# Reshaping a nanobody's interface with a RelE/ParE family toxin

The surface this nanobody covers is mostly helical, with a hydrophobic patch bordered by charged and polar side chains. It belongs to a type II toxin-antitoxin system RelE/ParE family toxin from Actinomycetota.

Target sequence: MTQELRVHSDARREFNDAIDYYERESPGLGLLFTDEVDAGFARIRKHPGAAPQVAKDVRKLVLAKFPYNLIYETREDSLRILAVAHQRKRPYYWRGRR

Starting nanobody: DVQLVESGGGSVQAGGSLRLSCAASGRFFRRSTMAWFRQAPGKEREFVVAIQVIFGETSYADSVKGRFTISVDNAKDTVYLQMNSLKPEDTAVYYCAARPIIRRSREDYQYWGLGTQVTVSS

The two are predicted to dock like this:
């Protein structure tokens, strides 16, 4: 049941903006954020149905150590990261990325 | 310090294939962009391909697009370069290189392997 994980270009941009922000806050913090996101991807691959649904075929995995969520869509042959979303962002701002 | 260890170089006839490997440390590996460069005798070192490991995003030089494929084995912290349809012009020392993901400038790869020779004869 392991599916290919794909990442929307806007989610990549959000990730890159986040690591830049955290690195400016404290050297090395951007790498810790990278580790947390990578661990989140691993959890999504292993248990794609475990995180709560927020829309049809879309789930939200909450990161434990940073105020971010991974928003992902489940598809028949793949998993797709729609957003690396700061928790203060407007809900569902990513829905146009489907 | 991070060490990058290349392997898989050798001699092959034109039209043949080789697979290069580059092993790196685990936490650095997923935090990095990995790349292959090559340098033929008397020429400047040139970019071949890169991959941002966490996302698998790739970028290829035009001269190798369609013939070379980069891939990642996260279990072994290893990047592979599959080289198909090799030409004599591909003869070079191939270097594995890495830069941290947080240094998003394209200017500098900080870590380099010692290189592996690829020779393509006609």
């Amino acid at each position: 049941m392991t599916q290919e994980l794909r990442v929307h270009s806007d989610a990549r941009r959000e990730f890159n903006d986040a690591i830049d922000y955290y690195e400016r806050e404290s050297p090395g913090l951007g790498l810790l954020f990278t580790d947390e996101v990578d661990a989140g991807f691993a959890r999504i691959r292993k248990h794609p149905g475990a995180a709560p649904q927020v829309a049809k075929d879309v789930r939200k995995l909450v990161l434990a150590k940073f105020p971010y969520n991974l928003i992902y869509e489940t598809r028949e042959d793949s998993l797709r990261i729609l957003a690396v979303a700061h928790q203060r962002k407007r809900p569902y701002y990513w829905r146009g990325r489907r | 310090d991070v060490q990058l260890v290349e392997s898989g170089g050798g001699s092959v006839q034109a039209g043949g294939s080789l697979r290069l490997s580059c092993a790196a440390s685990g936490r650095f590996f997923r935090r990095s962009t990995m790349a292959w460069f090559r340098q033929a005798p008397g020429k400047e070192r040139e970019f071949v391909v890169a991959i941002q490991v966490i996302f698998g995003e790739t970028s290829y030089a035009d001269s190798v697009k369609g013939r070379f494929t980069i891939s990642v084995d996260n279990a072994k912290d290893t990047v592979y370069l599959q080289m198909n349809s090799l030409k004599p012009e591909d003869t070079a020392v191939y270097y594995c290189a890495a830069r941290p993901i947080i240094r998003r400038s394209r200017e500098d790869y900080q870590y380099w392997g010692l290189g592996t020779q690829v020779t393509v004869s006609s």

Numbering runs sequentially along each chain, without an antibody numbering scheme. All structures and outcomes here are computed by modelling, and none is measured in an assay.

The target's Phe15, Ile19 and Phe41 line the patch, with Arg12, Asn16 and Asp20 along one side and Asp35 and Asp38 along another. The nanobody's CDR1 meets the latter aspartates, while CDR2 and CDR3 cover the patch. Substitutions always belong to the nanobody. Each mutant is built from and compared with the reference, the best design so far, which is initially the starting sequence.

## The three loops on the helical face

Our calculations indicate that R30Y, I54Y and R104E together strongly disfavor complex formation. The mutant has no reliable pose, so only the old contacts can guide us. Arg30 in CDR1 forms a salt bridge with the target's Asp38, which tyrosine cannot do, and Ile54 in CDR2 fits against its Phe15, Asp38 and Phe41. Glutamate at CDR3 position 104 may also be unwelcome near the target's Asp20.

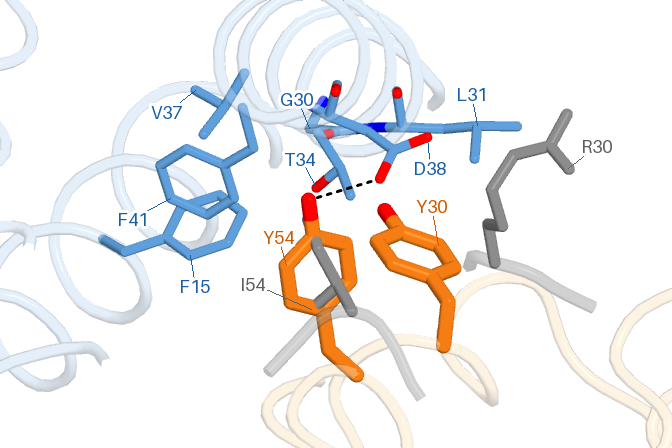
I54Y and R30Y near target Phe15, Asp38 and Phe41, with old side chains in gray, new ones in orange and target residues in blue. The close-ups each come from a single predicted structure, whose polar contacts are dashed; the text counts only contacts that most of the models share.

As far as predicted binding goes, G56L, I101V and I102T are beneficial. In CDR3, Val101 gives up the target's Phe15 but keeps Ile19 and Thr34, while Thr102 adds Ile19 to the existing contacts with Glu23, Gly30 and Leu31. Leu56 in CDR2 only grazes the target's Arg12, and the nanobody's Ile54 and Phe55 now reach target Val37. Smaller CDR3 side chains may let the loops settle more closely. This mutant becomes the reference.

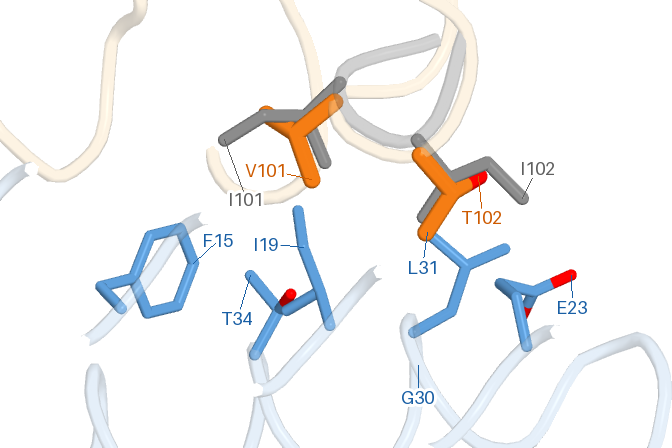
I102T and I101V beside target Ile19, Glu23, Leu31 and Thr34.

The R30K, R31K, F55Y and V101F substitutions sharply reduce predicted affinity, leaving no dependable pose. Lysine keeps the charge but may lack the reach with which the CDR1 arginines pair with the target's Asp35 and Asp38. Tyr55 brings a hydroxyl to a largely hydrophobic site, and Phe101 adds bulk where valine already meets target Ile19 and Thr34.

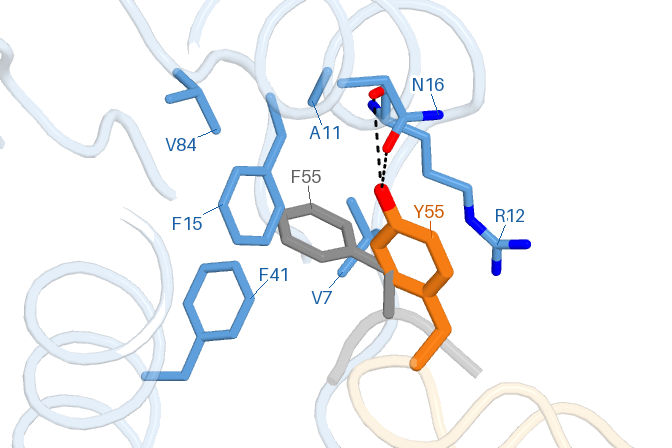
F55Y among target Val7, Arg12, Phe15 and Phe41.

T102I with R104K destabilizes the modelled complex. Ile102 loses the contact that threonine makes with the target's Ile19. Arg104 lies against target Asn16, hydrogen bonds to its backbone and forms a salt bridge with Asp20, whereas Lys104 holds no lasting contact, so charge alone seems insufficient. The nanobody's Phe55 also slips off target Val37.

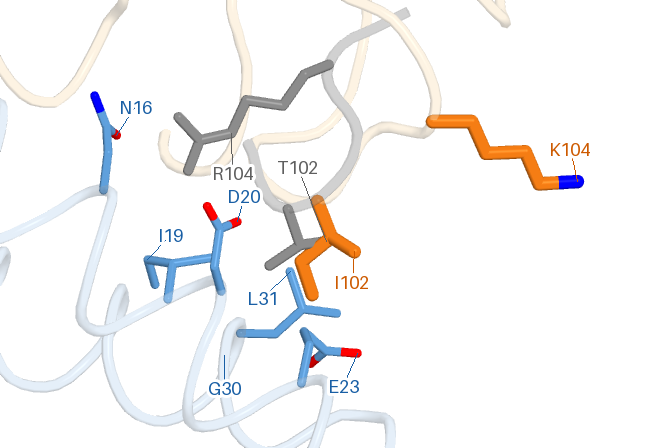
T102I and R104K near target Asn16, Ile19 and Asp20.

Predicted affinity following R30F, I54Y and T102S turns out far lower, and the model cannot place the mutant with confidence. Phe30 cannot pair with the target's Asp38, and tyrosine may be too large where Ile54 nestles among target Phe15, Thr34, Val37, Asp38 and Phe41. Ser102 lacks the methyl group that threonine offers near target Ile19.

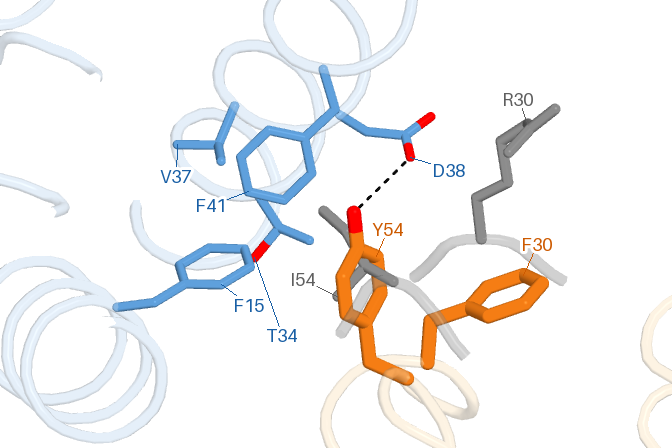
I54Y and R30F beside target Phe15, Val37, Asp38 and Phe41.

Our calculations indicate that R30D, I54V, L56I and R104M strongly disfavor the complex, with no trustworthy pose. Asp30 would face the like-charged Asp38 of the target, and Met104 cannot form a salt bridge with its Asp20. Val54 shortens a well-packed side chain, while L56I alters only a marginal contact.

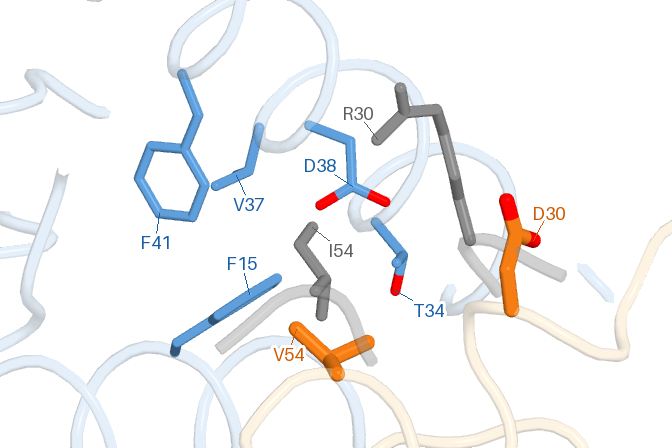
I54V and R30D near target Phe15, Asp38 and Phe41.

## Around the target's Asn16 and Asp20

For predicted binding, Q52R with R104H is beneficial. Arg52 in CDR2 keeps glutamine's hydrogen bond to the target's Asn16, although it brings a positive charge close to target Arg12. His104 trades arginine's salt bridge and Asn16 contacts for a hydrogen bond to target Asp20, and Phe55 loses touch with target Val37. These contacts do not explain the gain. Both substitutions enter the reference.

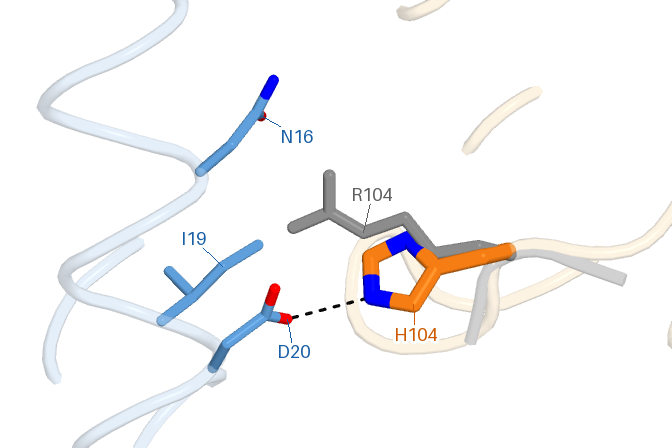
R104H beside target Asn16, Ile19 and Asp20.

The R31E and R52V substitutions greatly reduce expected affinity, and no convincing pose emerges. Arg31 rests on the target's Leu31 and pairs with its Asp35, which would probably repel glutamate. Valine cannot replace the side-chain hydrogen bond from Arg52 to target Asn16.

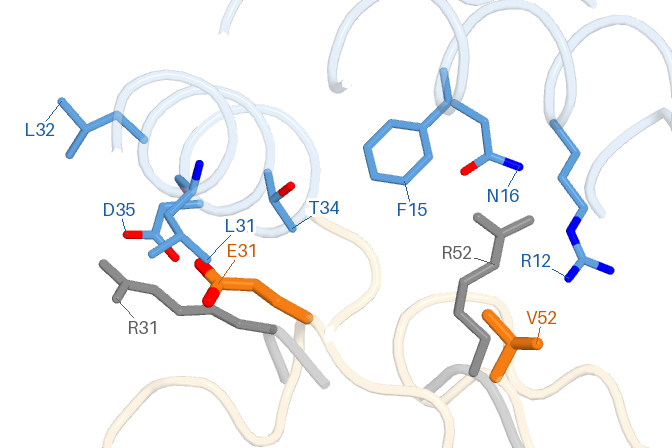
R31E and R52V near target Arg12, Asn16, Leu31 and Asp35.

R52Q, L56G, P100R and H104R together destabilize the predicted complex. Yet Gln52 still bonds to the target's Asn16, Arg100 in CDR3 rests against its Leu31 more fully than proline does, and Arg104 engages its Asn16 and Asp20. Position 56 has no lasting contact either way. Phe55 gains target Val37 and Val84, while Glu57 exchanges its salt bridge with target Arg12 for a hydrogen bond to Asn16. More contacts need not mean a better design. Removing proline and adding glycine may loosen the loops.

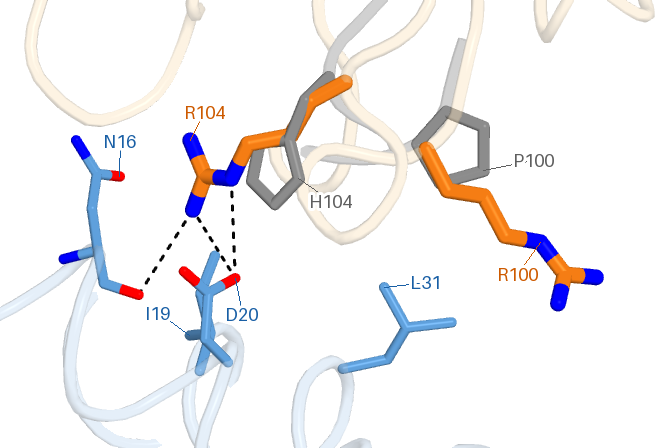
H104R and P100R beside target Asn16, Asp20 and Leu31.

## The hydrophobic patch and its acidic edge

Computed affinity following R30K, I54F, F55Y and T102L turns out much lower, with the pose unresolved. Larger side chains at 54 and 55 may crowd the target's Phe15 and Phe41, and leucine may not fit where Thr102 meets its Ile19 and Gly30. Lys30 could also weaken the pairing with target Asp38.

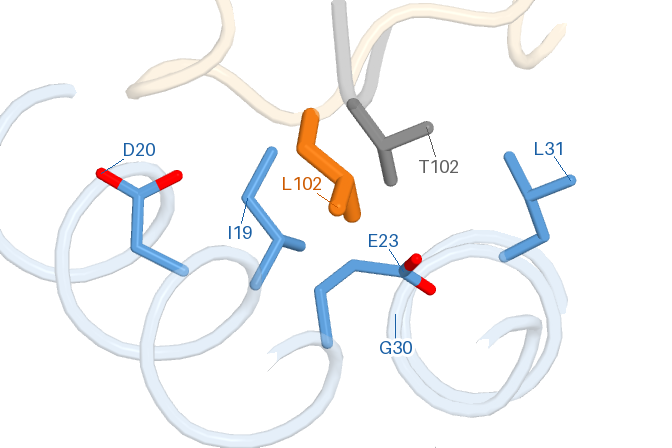
T102L near target Ile19, Glu23, Gly30 and Leu31, with the mutant laid onto the earlier design's pose.

Our calculations indicate that R31F, R52H, I54L and F55L strongly disfavor association, giving no reliable pose. Phe31 forfeits the salt bridge to the target's Asp35, and His52 may fall short of its Asn16. The leucines keep CDR2 hydrophobic but change the shape it presents to target Phe15 and Phe41.

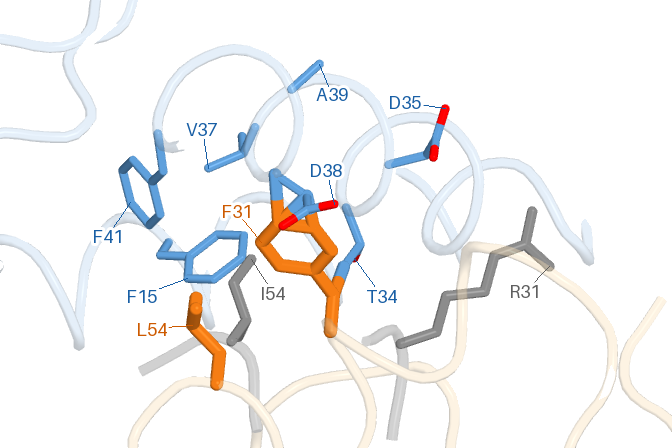
I54L and R31F beside target Phe15, Asp35 and Phe41.

As far as modelled binding goes, R30L, R52P and I54P are highly detrimental, and the placement is uncertain. Leu30 removes a like charge near the target's Arg45, but also the salt bridge to its Asp38. The prolines may distort CDR2, besides removing the side chains that reach target Asn16 and Phe41.

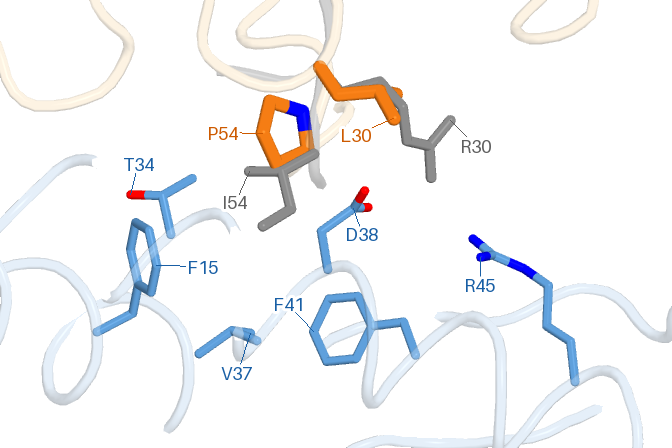
I54P and R30L near target Phe15, Asp38 and Arg45, with the mutant superimposed on the earlier design's pose.

## The target's Arg12 and Asp35, and the patch between

The R27K and E57R substitutions steeply reduce predicted affinity, with no credible pose. In the reference, Arg27 in CDR1 pairs with the target's Asp35, and Glu57 in CDR2 with its Arg12. Lys27 keeps its charge, but Arg57 would turn attraction into repulsion where the nanobody's Arg52 already adds positive charge. That reversal is the likelier cause, though it is not tested alone.

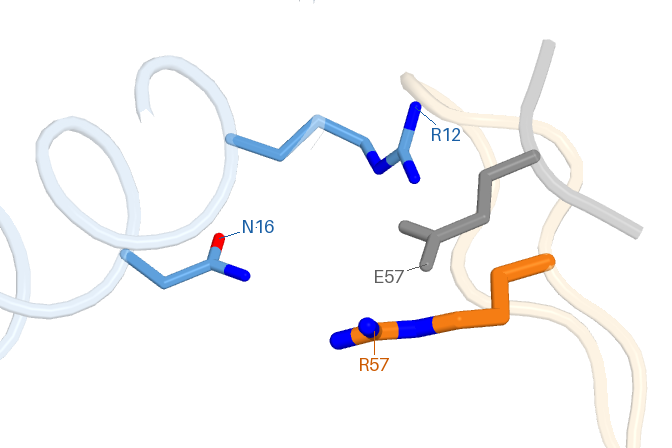
E57R beside target Arg12 and Asn16.

R27L, F55Q, P100N and H104W severely destabilize the modelled complex, which has no dependable pose. Leu27 cannot pair with the target's Asp35, and Gln55 places a polar amide where phenylalanine meets its Val7, Phe15 and Phe41. Asn100 may relax CDR3, while Trp104 is bulky for the site by target Asp20.

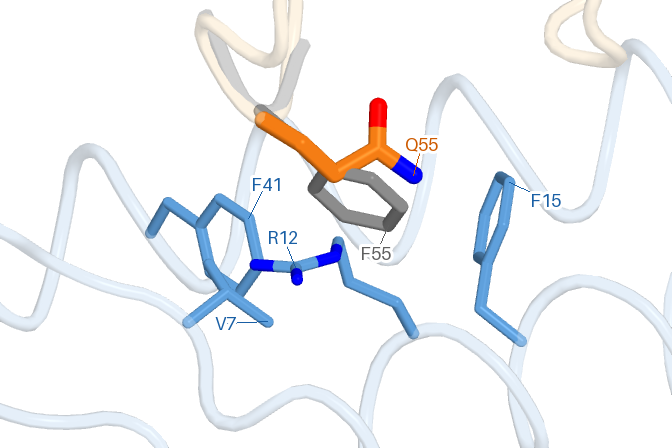
F55Q among target Val7, Arg12, Phe15 and Phe41, with the mutant laid onto the earlier design's pose.

Expected affinity following R52K, I54P and E57L turns out far lower, and the pose is in doubt. Lys52 might still reach the target's Asn16, but Leu57 offers no countercharge to its Arg12. Pro54 probably both bends the loop and covers less of the hydrophobic patch.

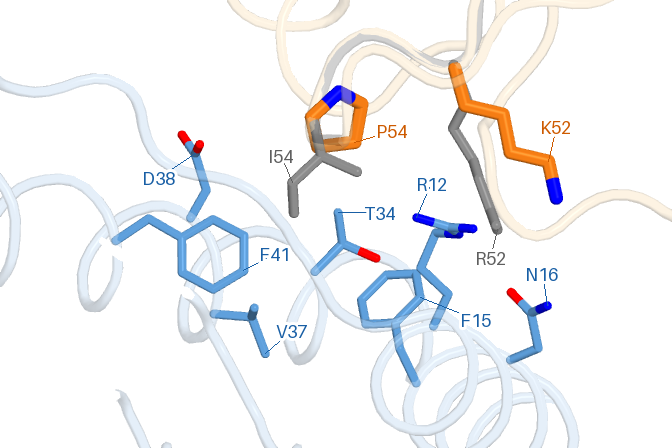
I54P and R52K near target Arg12, Phe15, Asn16 and Phe41, with the mutant superimposed on the earlier design's pose.

Our calculations indicate that R30S, R31Y, F55G and E57I strongly disfavor the complex, leaving its geometry unsettled. The nanobody gives up the charges at these positions that pair with the target's Asp38, Asp35 and Arg12. Gly55 also leaves no side chain to cover target Phe15 and Phe41.

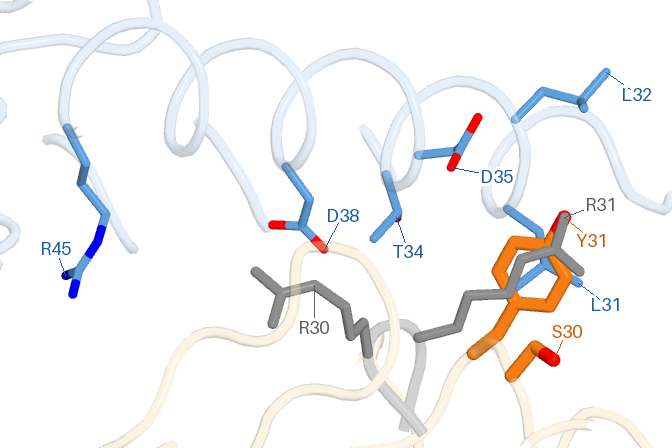
R31Y and R30S beside target Leu31, Asp35 and Asp38.

For predicted binding, R31S, R52Y and F55P are very detrimental, and no firm pose results. Serine is too short and uncharged to replace Arg31 at the target's Leu31 and Asp35. Tyr52 may sit awkwardly by target Asn16, and Pro55 cannot fill the space of a phenyl ring.

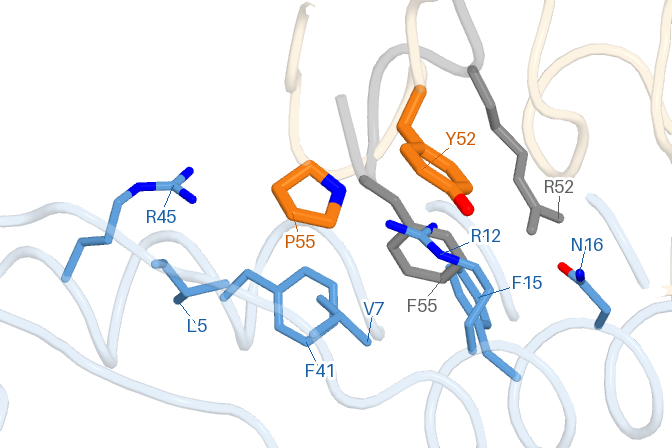
F55P and R52Y near target Arg12, Phe15, Asn16 and Phe41.

The R27Q, I54F, V101I and T102P substitutions greatly reduce computed affinity, again without a reliable pose. Gln27 lacks the charge to pair with the target's Asp35, and Phe54 may crowd its Phe15 and Phe41. Ile101 restores the starting residue beside target Thr34, while Pro102 could reshape CDR3 over target Ile19 and Leu31.

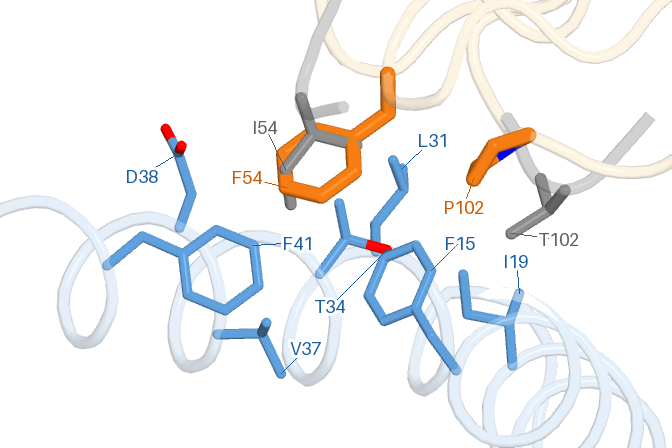
I54F and T102P beside target Phe15, Ile19, Leu31 and Phe41.

F55M, T58P, R103K and H104R together stabilize the predicted complex. Met55 lets go of the target's Val7 but keeps Arg12, Phe15 and Phe41. The backbones of Met55 and Leu56 now hydrogen bond to target Arg12, Ile54 reaches target Thr34, and Arg104 restores the salt bridge to target Asp20. Meanwhile, Arg27 and Glu57 lose their salt bridges. Pro58 and Lys103, like their predecessors, make no lasting contact. Flexible methionine and rigid proline may help seat CDR2, though their effects cannot be separated. This mutant becomes the reference.

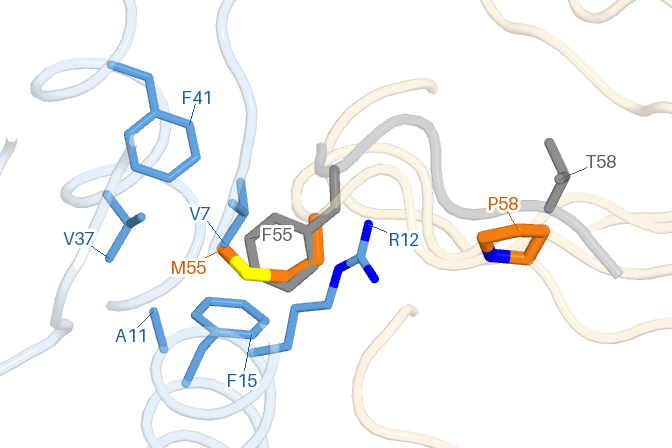
F55M and T58P, shown with target Val7, Arg12, Phe15 and Phe41.

## The whole interface

The best design overall carries Q52R, F55M, G56L, T58P, I101V, I102T and R103K, with position 104 back at arginine. Its modelled interface is confident, and it is predicted to bind far better than the starting nanobody.

Final sequence: DVQLVESGGGSVQAGGSLRLSCAASGRFFRRSTMAWFRQAPGKEREFVVAIRVIMLEPSYADSVKGRFTISVDNAKDTVYLQMNSLKPEDTAVYYCAARPVTKRSREDYQYWGLGTQVTVSS

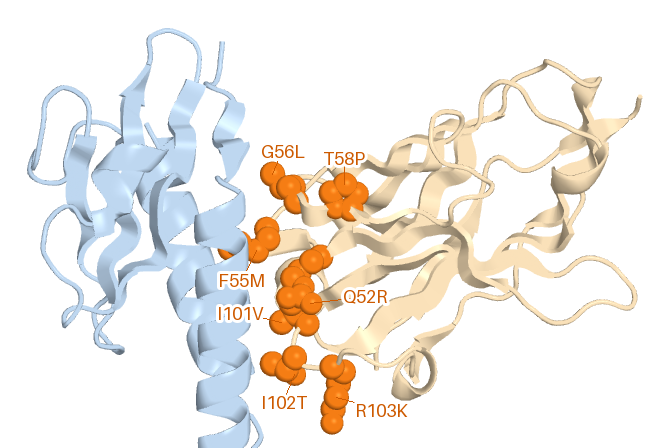
The final complex, with the target in pale blue, the nanobody in pale orange and side chains that differ from the start as orange spheres.

Every mutant combines substitutions, so the preferences of single positions are inferences. The predictions favor keeping Arg30 and Arg31 opposite the target's Asp38 and Asp35, and Ile54 against its Phe15, Val37 and Phe41. Every mutant that alters one of these nanobody residues fares far worse, even with a conservative replacement.

Position 55 suits a sizeable nonpolar side chain, methionine or phenylalanine. Compact Val101 and Thr102 suit the surface around the target's Ile19, Leu31 and Thr34. On the polar side, the predictions favor a hydrogen-bonding residue at 52 for target Asn16, arginine or histidine at 104 for target Asp20, and Glu57 near target Arg12, even without a persistent salt bridge.

They argue against acidic residues facing the target's aspartates, a positive charge at 57, aromatic bulk at 54 and prolines in place of the side chains that contact the target.